# Designing a minibinder against a bacterial polymerase beta nucleotidyltransferase domain

The target is a bacterial polymerase beta nucleotidyltransferase domain-containing protein: MNKIIYLISTHINIFELFTEVYIFGSIVKNSEFPNDIDLLLVYEEYTKEIENEKNIIDEFLATLFKLEIDITLLSEKELMQTNFLEKISFNYQKLK

The starting binder has 92 residues: MSPEEREALAREQTAQMRVHAAQAERLIEKILAGGYDVPTYRLEGSLLLMDKAVGKFRRKIRRIGPASIALIRAETVVERLAMLLEERRAKQ

The two are predicted to dock like this:
Amino acid sequence: MNKIIYLISTHINIFELFTEVYIFGSIVKNSEFPNDIDLLLVYEEYTKEIENEKNIIDEFLATLFKLEIDITLLSEKELMQTNFLEKISFNYQKLK
Amino acid sequence: MSPEEREALAREQTAQMRVHAAQAERLIEKILAGGYDVPTYRLEGSLLLMDKAVGKFRRKIRRIGPASIALIRAETVVERLAMLLEERRAKQ
Repeated sequence: MNKIIYLISTHINIFELFTEVYIFGSIVKNSEFPNDIDLLLVYEEYTKEIENEKNIIDEFLATLFKLEIDITLLSEKELMQTNFLEKISFNYQKLK
Repeated sequence: MSPEEREALAREQTAQMRVHAAQAERLIEKILAGGYDVPTYRLEGSLLLMDKAVGKFRRKIRRIGPASIALIRAETVVERLAMLLEERRAKQ
């Protein structure tokens, strides 16, 4: 398991408001030196708490890894209807 | 075009696409948060702008480089805008 992915997994509780969490992009494609961390956070209903938690996660991970964090937010409906996981060729690791 | 010039062009186009996508994502988030009342014509305009920008970007990166995560995010934003517009129209 990639060290960055492992360390994020040890902090899984930061994602408690999200129903699913995926990491994808260069870090999953076996890049030893990724330029950024691509996350997909899935929620059921968009609330102010979801917005606030996304910003907290962004700041926390950016501070922890000193890398650019790219967060994509999708509802469960949007996840299905956009076929996002298919678009990234199922090249992801599901954290939650 | 040299390999270096092709790479620089791809970076510039990707950065421009990320700006467009970020602007549209902020609009989507404001609508979803319920604290921002956006007229339907502005949502329609954002969708048209994004669809045009994504089309241009897709054509350009095909000629100068492979598809990227930026393209996937931008295409997803277009679909999200379309979904919001459909929901808006169904309520009218």

The site spans target strands (including D70 and L73), loops (F24, Y46) and helices (K77 to I88). From binder helix 1, R18 pairs with target D70, while E29 and L32 lie against target Y46. Binder helix 3 supplies the rest: I69, I72, T76 and M83 provide packing, and R73, E79, R80 and E87 form salt bridges.

All structures and binding effects described here are computed, not measured. Each variant carries several binder swaps and is compared with the reference, the best design up to that point.

## Helix 2 and the arginines facing target D70

Introduced into the starting binder, G45A and A53F greatly compromise predicted affinity. Both positions lie in helix 2 without steady target contact, and the variant has no reliable docked arrangement. Larger side chains may disturb the binder's own packing, but the contacts offer no explanation.

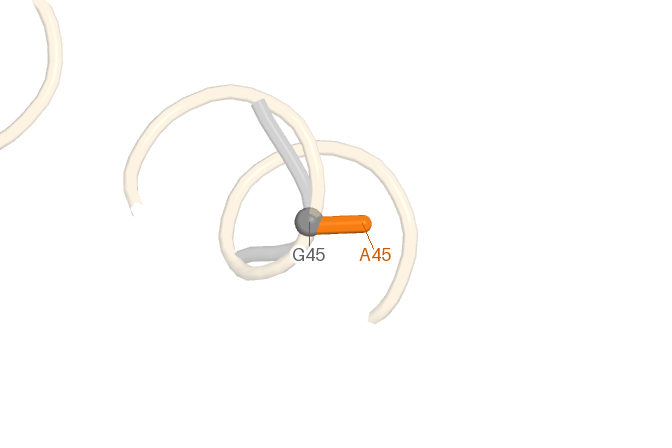
G45A overlaid on the earlier pose, with no target residue near enough to draw; close-ups show old side chains in gray, new ones in orange and target residues in blue. Dashes in these pictures mark polar contacts in a single prediction; the discussion ignores those that don't recur across predictions.

Against the target, the A33E, G45A, R73Q variant is predicted to perform far worse than the reference. Its placement is uncertain. Glutamine cannot keep binder R73's salt bridge to target D70, and A33E puts an acid where alanine grazed target Y46 and E51. Any of the swaps could be responsible.

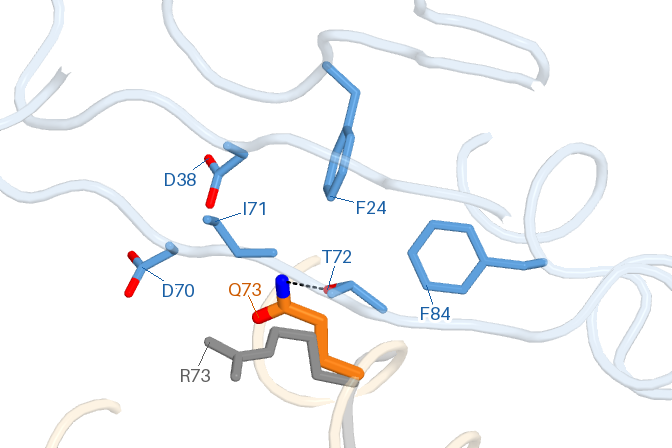
R73Q with target F24, D38, D70, I71, T72 and F84.

With R18E and A53F, the binder is expected to bind much less tightly. Again the model settles on no convincing complex. R18E reverses the charge that paired with target D70, so repulsion is a plausible cause.

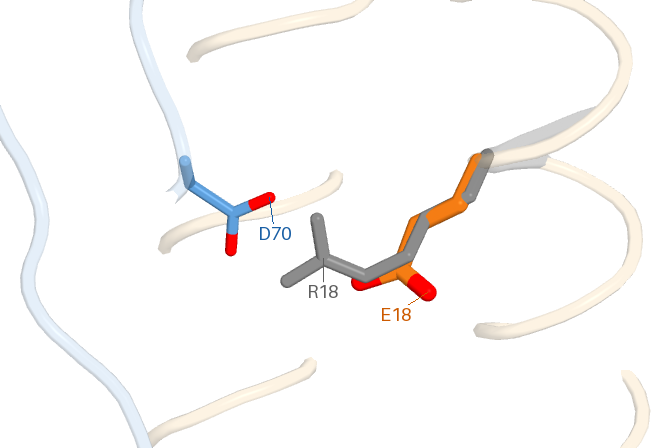
R18E overlaid on the earlier pose, with target D70.

## The surfaces around target Y46 and F84

The L32E, T76V, V77A variant appears, in the model, to have far lower affinity than the reference. Binder E32 still meets target Y46, but brings its charge close to target E78, and binder E29 now approaches target E51. These like-charge pairs probably hurt. Binder M83 also loses its packing on target K77 and E78.

Meanwhile, binder V76 keeps threonine's contacts with target T82 and F84 and adds K87, and binder R18 gains bridges to target D36 and E68. Binder position 77 has no steady contact before or after.

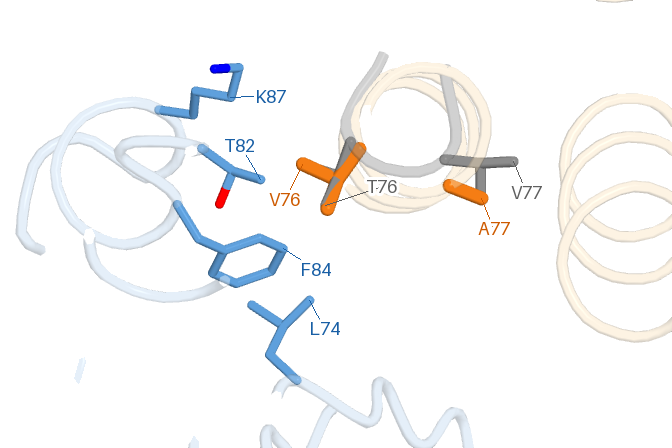
T76V and V77A with target L74, T82, F84 and K87.

Introducing L32E and A33E together severely weakens predicted binding. No dependable pose emerges. Two nonpolar helix 1 residues beside target Y46 become acids, probably a poor match for an aromatic ring flanked by target E51 and E78.

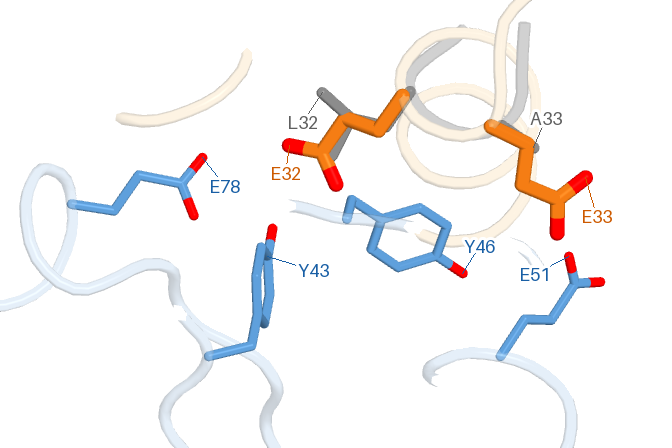
L32E and A33E overlaid on the earlier pose, with target Y43, Y46, E51 and E78.

The A53F, S68E, T76V variant is predicted to outperform the reference. Binder V76 again packs against target T82, F84 and K87. Valine resembles threonine in shape but has a methyl in place of the hydroxyl, which should suit this largely nonpolar patch. Binder F53 makes no steady contact, and binder E68 only brushes target K29. Elsewhere, binder R18 gains a bridge to target D36, and binder A33 settles against target Y46.

No swap can be credited alone, although A53F now looks an unlikely sole cause of the earlier losses. All three are carried forward in the new reference.

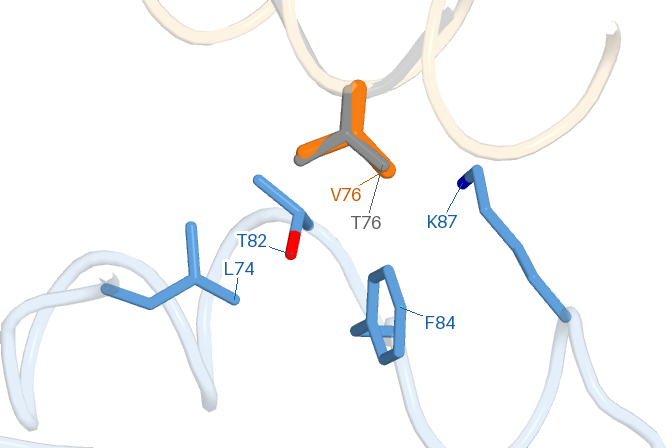
T76V with target L74, T82, F84 and K87.

## The periphery and the charged contacts of helix 3

With A15K, L49A and G65E, the binder is expected to bind about as tightly as the reference. Binder positions 15 and 49, in helices 1 and 2, remain out of steady contact. In a binder loop, E65 newly touches target S26 and hydrogen-bonds to its backbone. An exposed hydrogen bond competes with water and may add little. The swaps are not retained.

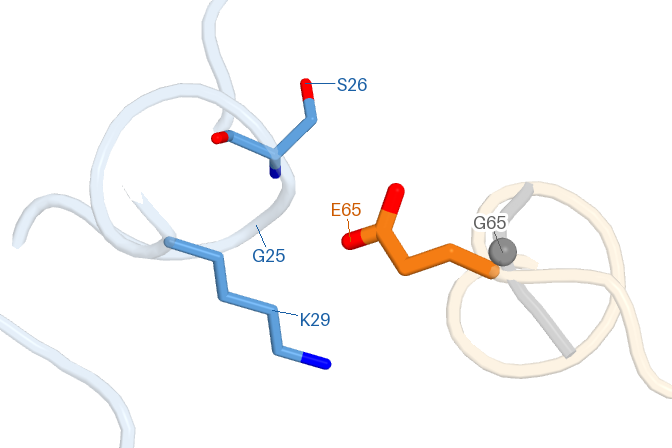
G65E with target G25, S26 and K29.

Computed affinity for the P3E, R73Q variant is lower than for the reference. Binder position 3, early in helix 1, engages the target in neither form. Binder Q73 trades the salt bridge with target D70 for hydrogen bonds to target D70 and T72, suggesting that neutral partners do not fully replace the charge. The recently gained contacts of binder R18 with target D36 and binder A33 with target Y46 also disappear.

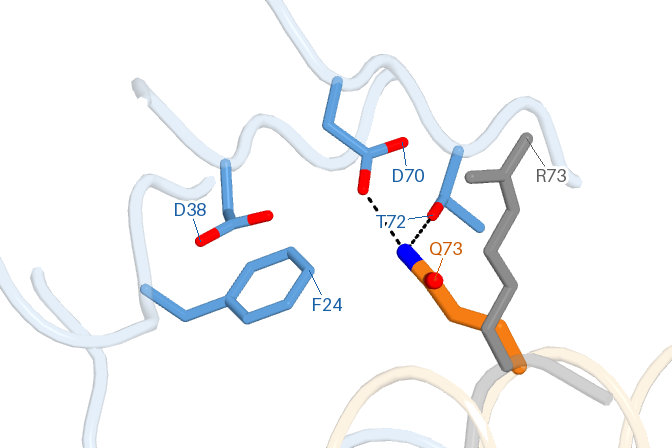
R73Q with target F24, D38, D70 and T72.

Introduced into the reference, K30R and G45A sharply reduce predicted affinity. Neither binder position, in helices 1 and 2 respectively, has a steady target contact before or after. The interface does not explain the loss, but G45A has now appeared repeatedly in weaker variants.

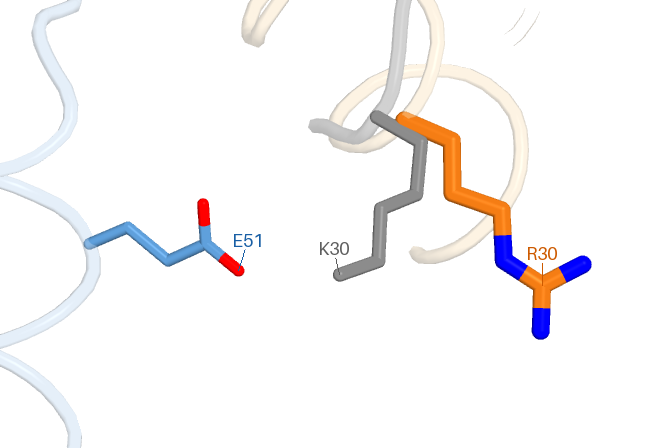
K30R with target E51.

Against the target, the K30E, E68L, R80F variant performs far worse in the model. Binder R80 hydrogen-bonded to the backbone of target L73, packed on target L74 and formed a salt bridge with target E78. Phenylalanine, lacking both charge and side-chain donors, keeps only packing on E78. Binder E30 and L68 make no steady contact.

The whole binder shifts: its Y41 reaches target Y46 and K48, while its R18 loses target D36 and D70 and its E29 leaves target Y46. Position 80 may therefore help hold the binder in register.

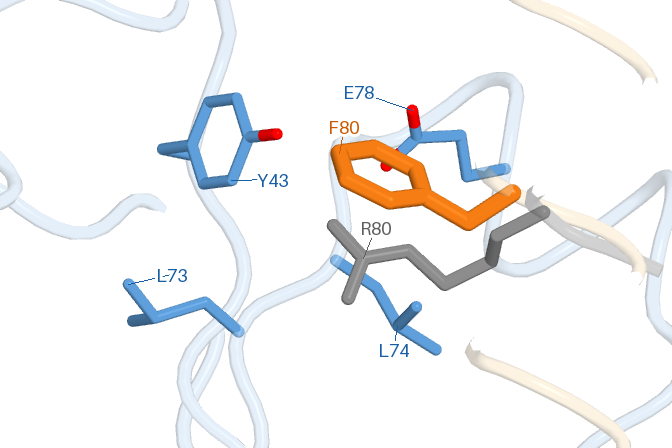
R80F with target Y43, L73, L74 and E78.

With G45A and G65E, the binder is expected to bind much more weakly. Neither position contacts the target steadily here. Since G65E was tolerated in another combination, suspicion falls on G45A. Perhaps the fold has no room for a methyl at that point in helix 2.

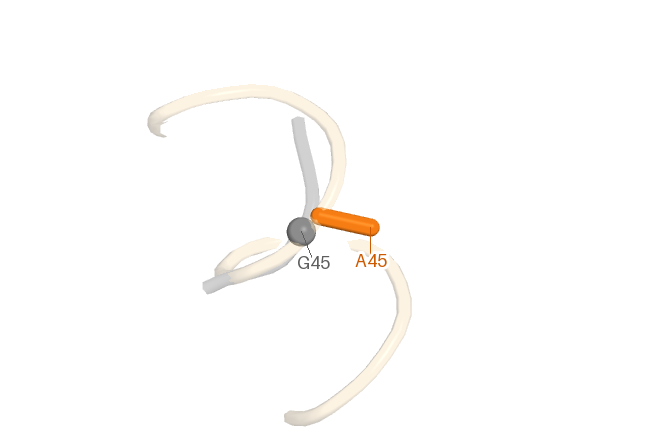
G45A, with no target residue near enough to draw.

The K30R, L49A, R63K variant seems to match the reference in predicted affinity. None of these positions, including 63 in a binder loop, has steady target contact, and both basic swaps conserve charge. Tolerance of K30R here further implicates G45A in their earlier pairing. The reference is unchanged.

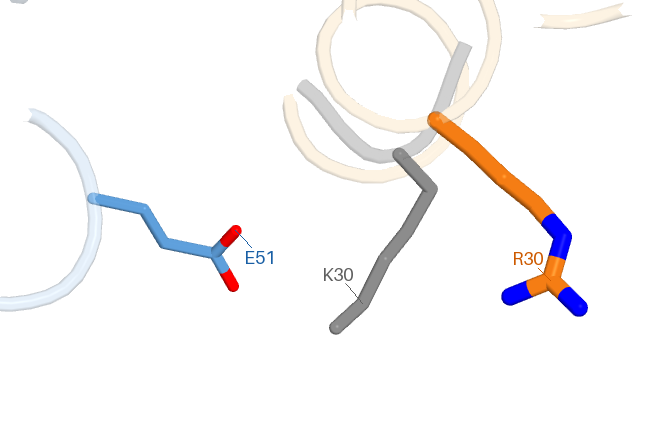
K30R with target E51.

## Around target E78 and Y46

Together, K30L, R80M and E87D give a greatly compromised predicted affinity. The model cannot place this binder with confidence. Methionine is long and flexible, but cannot reproduce binder R80's polar links to target L73 and E78. E87D shortens the acid that reached target K77, while K30L alters a position without steady contact. Either helix 3 swap could matter.

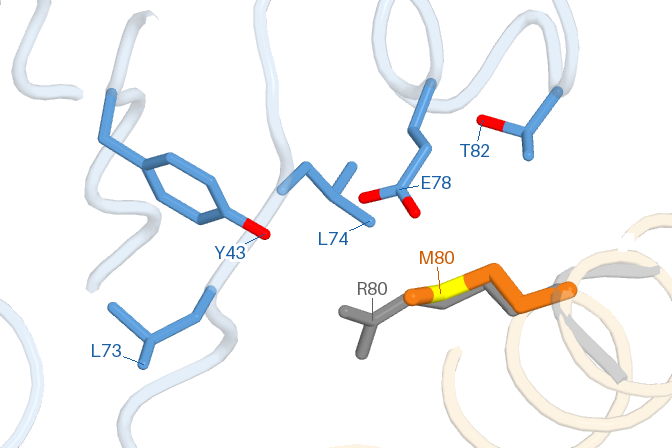
R80M with target Y43, L73, L74, E78 and T82.

The E29R, A33V, E68M variant is predicted to fare far worse than the reference. No trustworthy complex is obtained. Binder E29 and A33 both rested on target Y46, and a longer arginine and a branched valine may crowd that ring. E68M also removes the acid that grazed target K29.

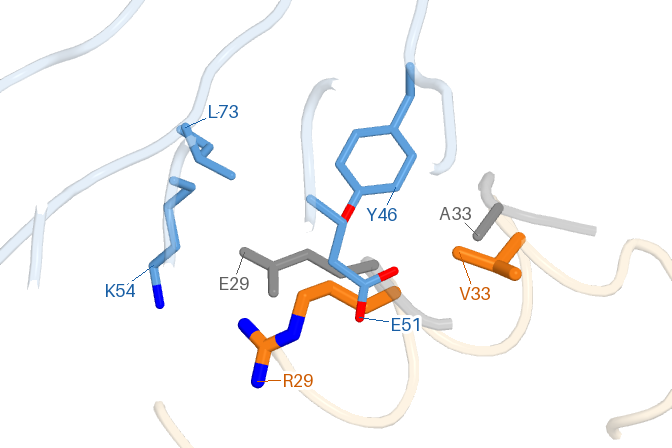
A33V and E29R with target Y46, E51, K54 and L73.

With R18N, E68K and R80M, the binder is expected to bind far less tightly. Its position on the target is unresolved. Neutralizing both binder arginines removes the charges that paired with target D36, D70 and E78, and E68K puts a positive charge near target K29. Their separate costs are unknown.

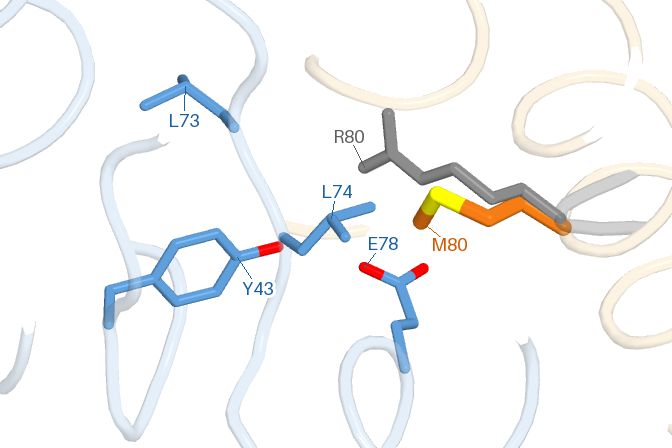
R80M overlaid on the earlier pose, with target Y43, L73, L74 and E78.

Modelled affinity for the L32E, A33N variant is far below that of the reference. This binder also lacks a credible pose. Both swaps replace nonpolar packing on target Y46 with polar groups. L32E has now accompanied large losses with different partners, supporting a preference for a hydrophobic residue there.

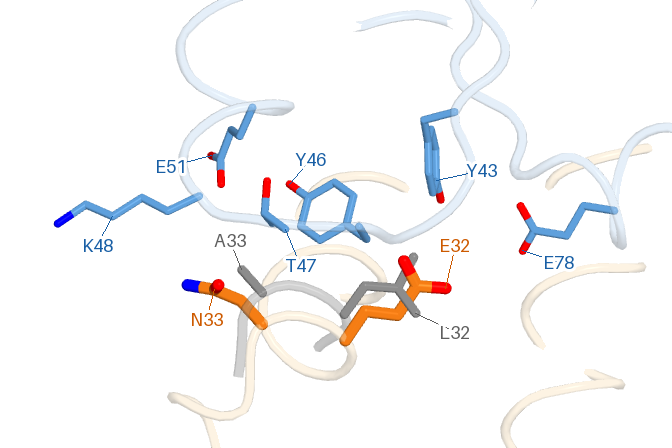
L32E and A33N with target Y43, Y46, T47, K48, E51 and E78.

Introduced into the binder, E29H and R80K improve predicted affinity. Binder H29 keeps the packing on target Y46, adds a hydrogen bond to it and reaches target L73. It also removes an acid from the neighborhood of target E51. Binder K80 preserves arginine's hydrogen bond to the target L73 backbone, packing on L74 and salt bridge with E78.

Elsewhere, binder R73 gains a hydrogen bond to the target I71 backbone, while binder R18 loses target D36. The new contacts point toward H29, but the swaps are not separated. Both are kept.

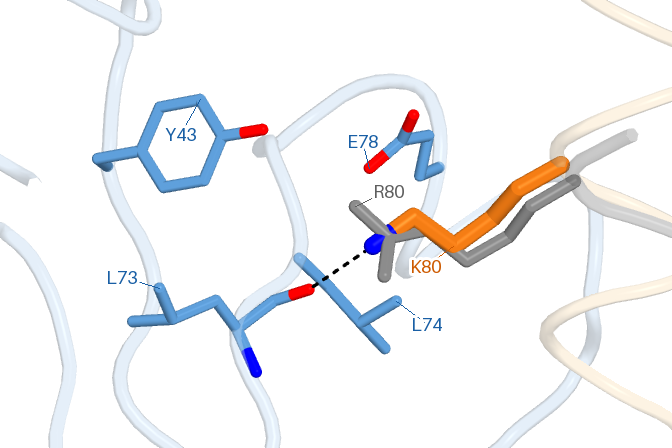
R80K with target Y43, L73, L74 and E78.

## What this target wants from a binder

The best design carries E29H, A53F, S68E, T76V and R80K. It is predicted to bind far better than the start, through a confidently modelled interface: MSPEEREALAREQTAQMRVHAAQAERLIHKILAGGYDVPTYRLEGSLLLMDKFVGKFRRKIRRIGPAEIALIRAEVVVEKLAMLLEERRAKQ

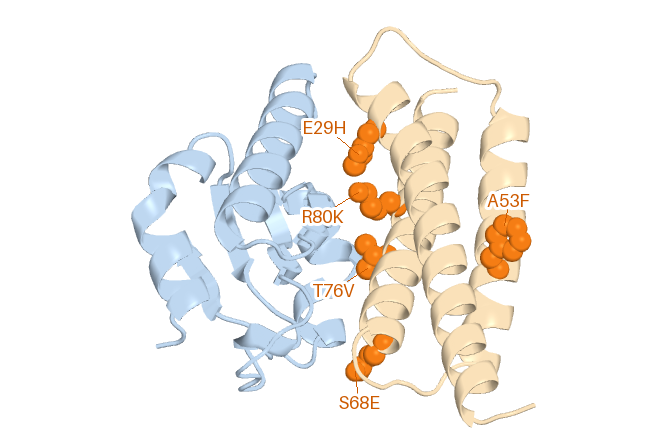
The final complex, with the target in pale blue, the binder in pale orange and side chains that differ from the start as orange spheres.

The predictions favor positive charges facing the target's acids: binder R18 at target E68 and D70, binder R73 at target D70, and lysine or arginine at binder position 80, where it can engage both target E78 and the L73 backbone.

They also favor close packing around the target's aromatic rings. Binder H29, L32 and a small A33 meet target Y46, while binder I69 meets target F24, and binder I72 and V76 cover target F84. Binder M83 packs on target K77, E78 and Q81, and binder E79 and E87 pair with target K87 and K77. Of these, I69, I72, E79 and M83 are never varied, so their preferences remain untested.

Although every swap is tested in combination, the predictions argue against acids at binder positions 32 and 33, against removing the positive charge at 18, 73 or 80, and against alanine in place of binder G45, which seems to matter without any steady contact with the target.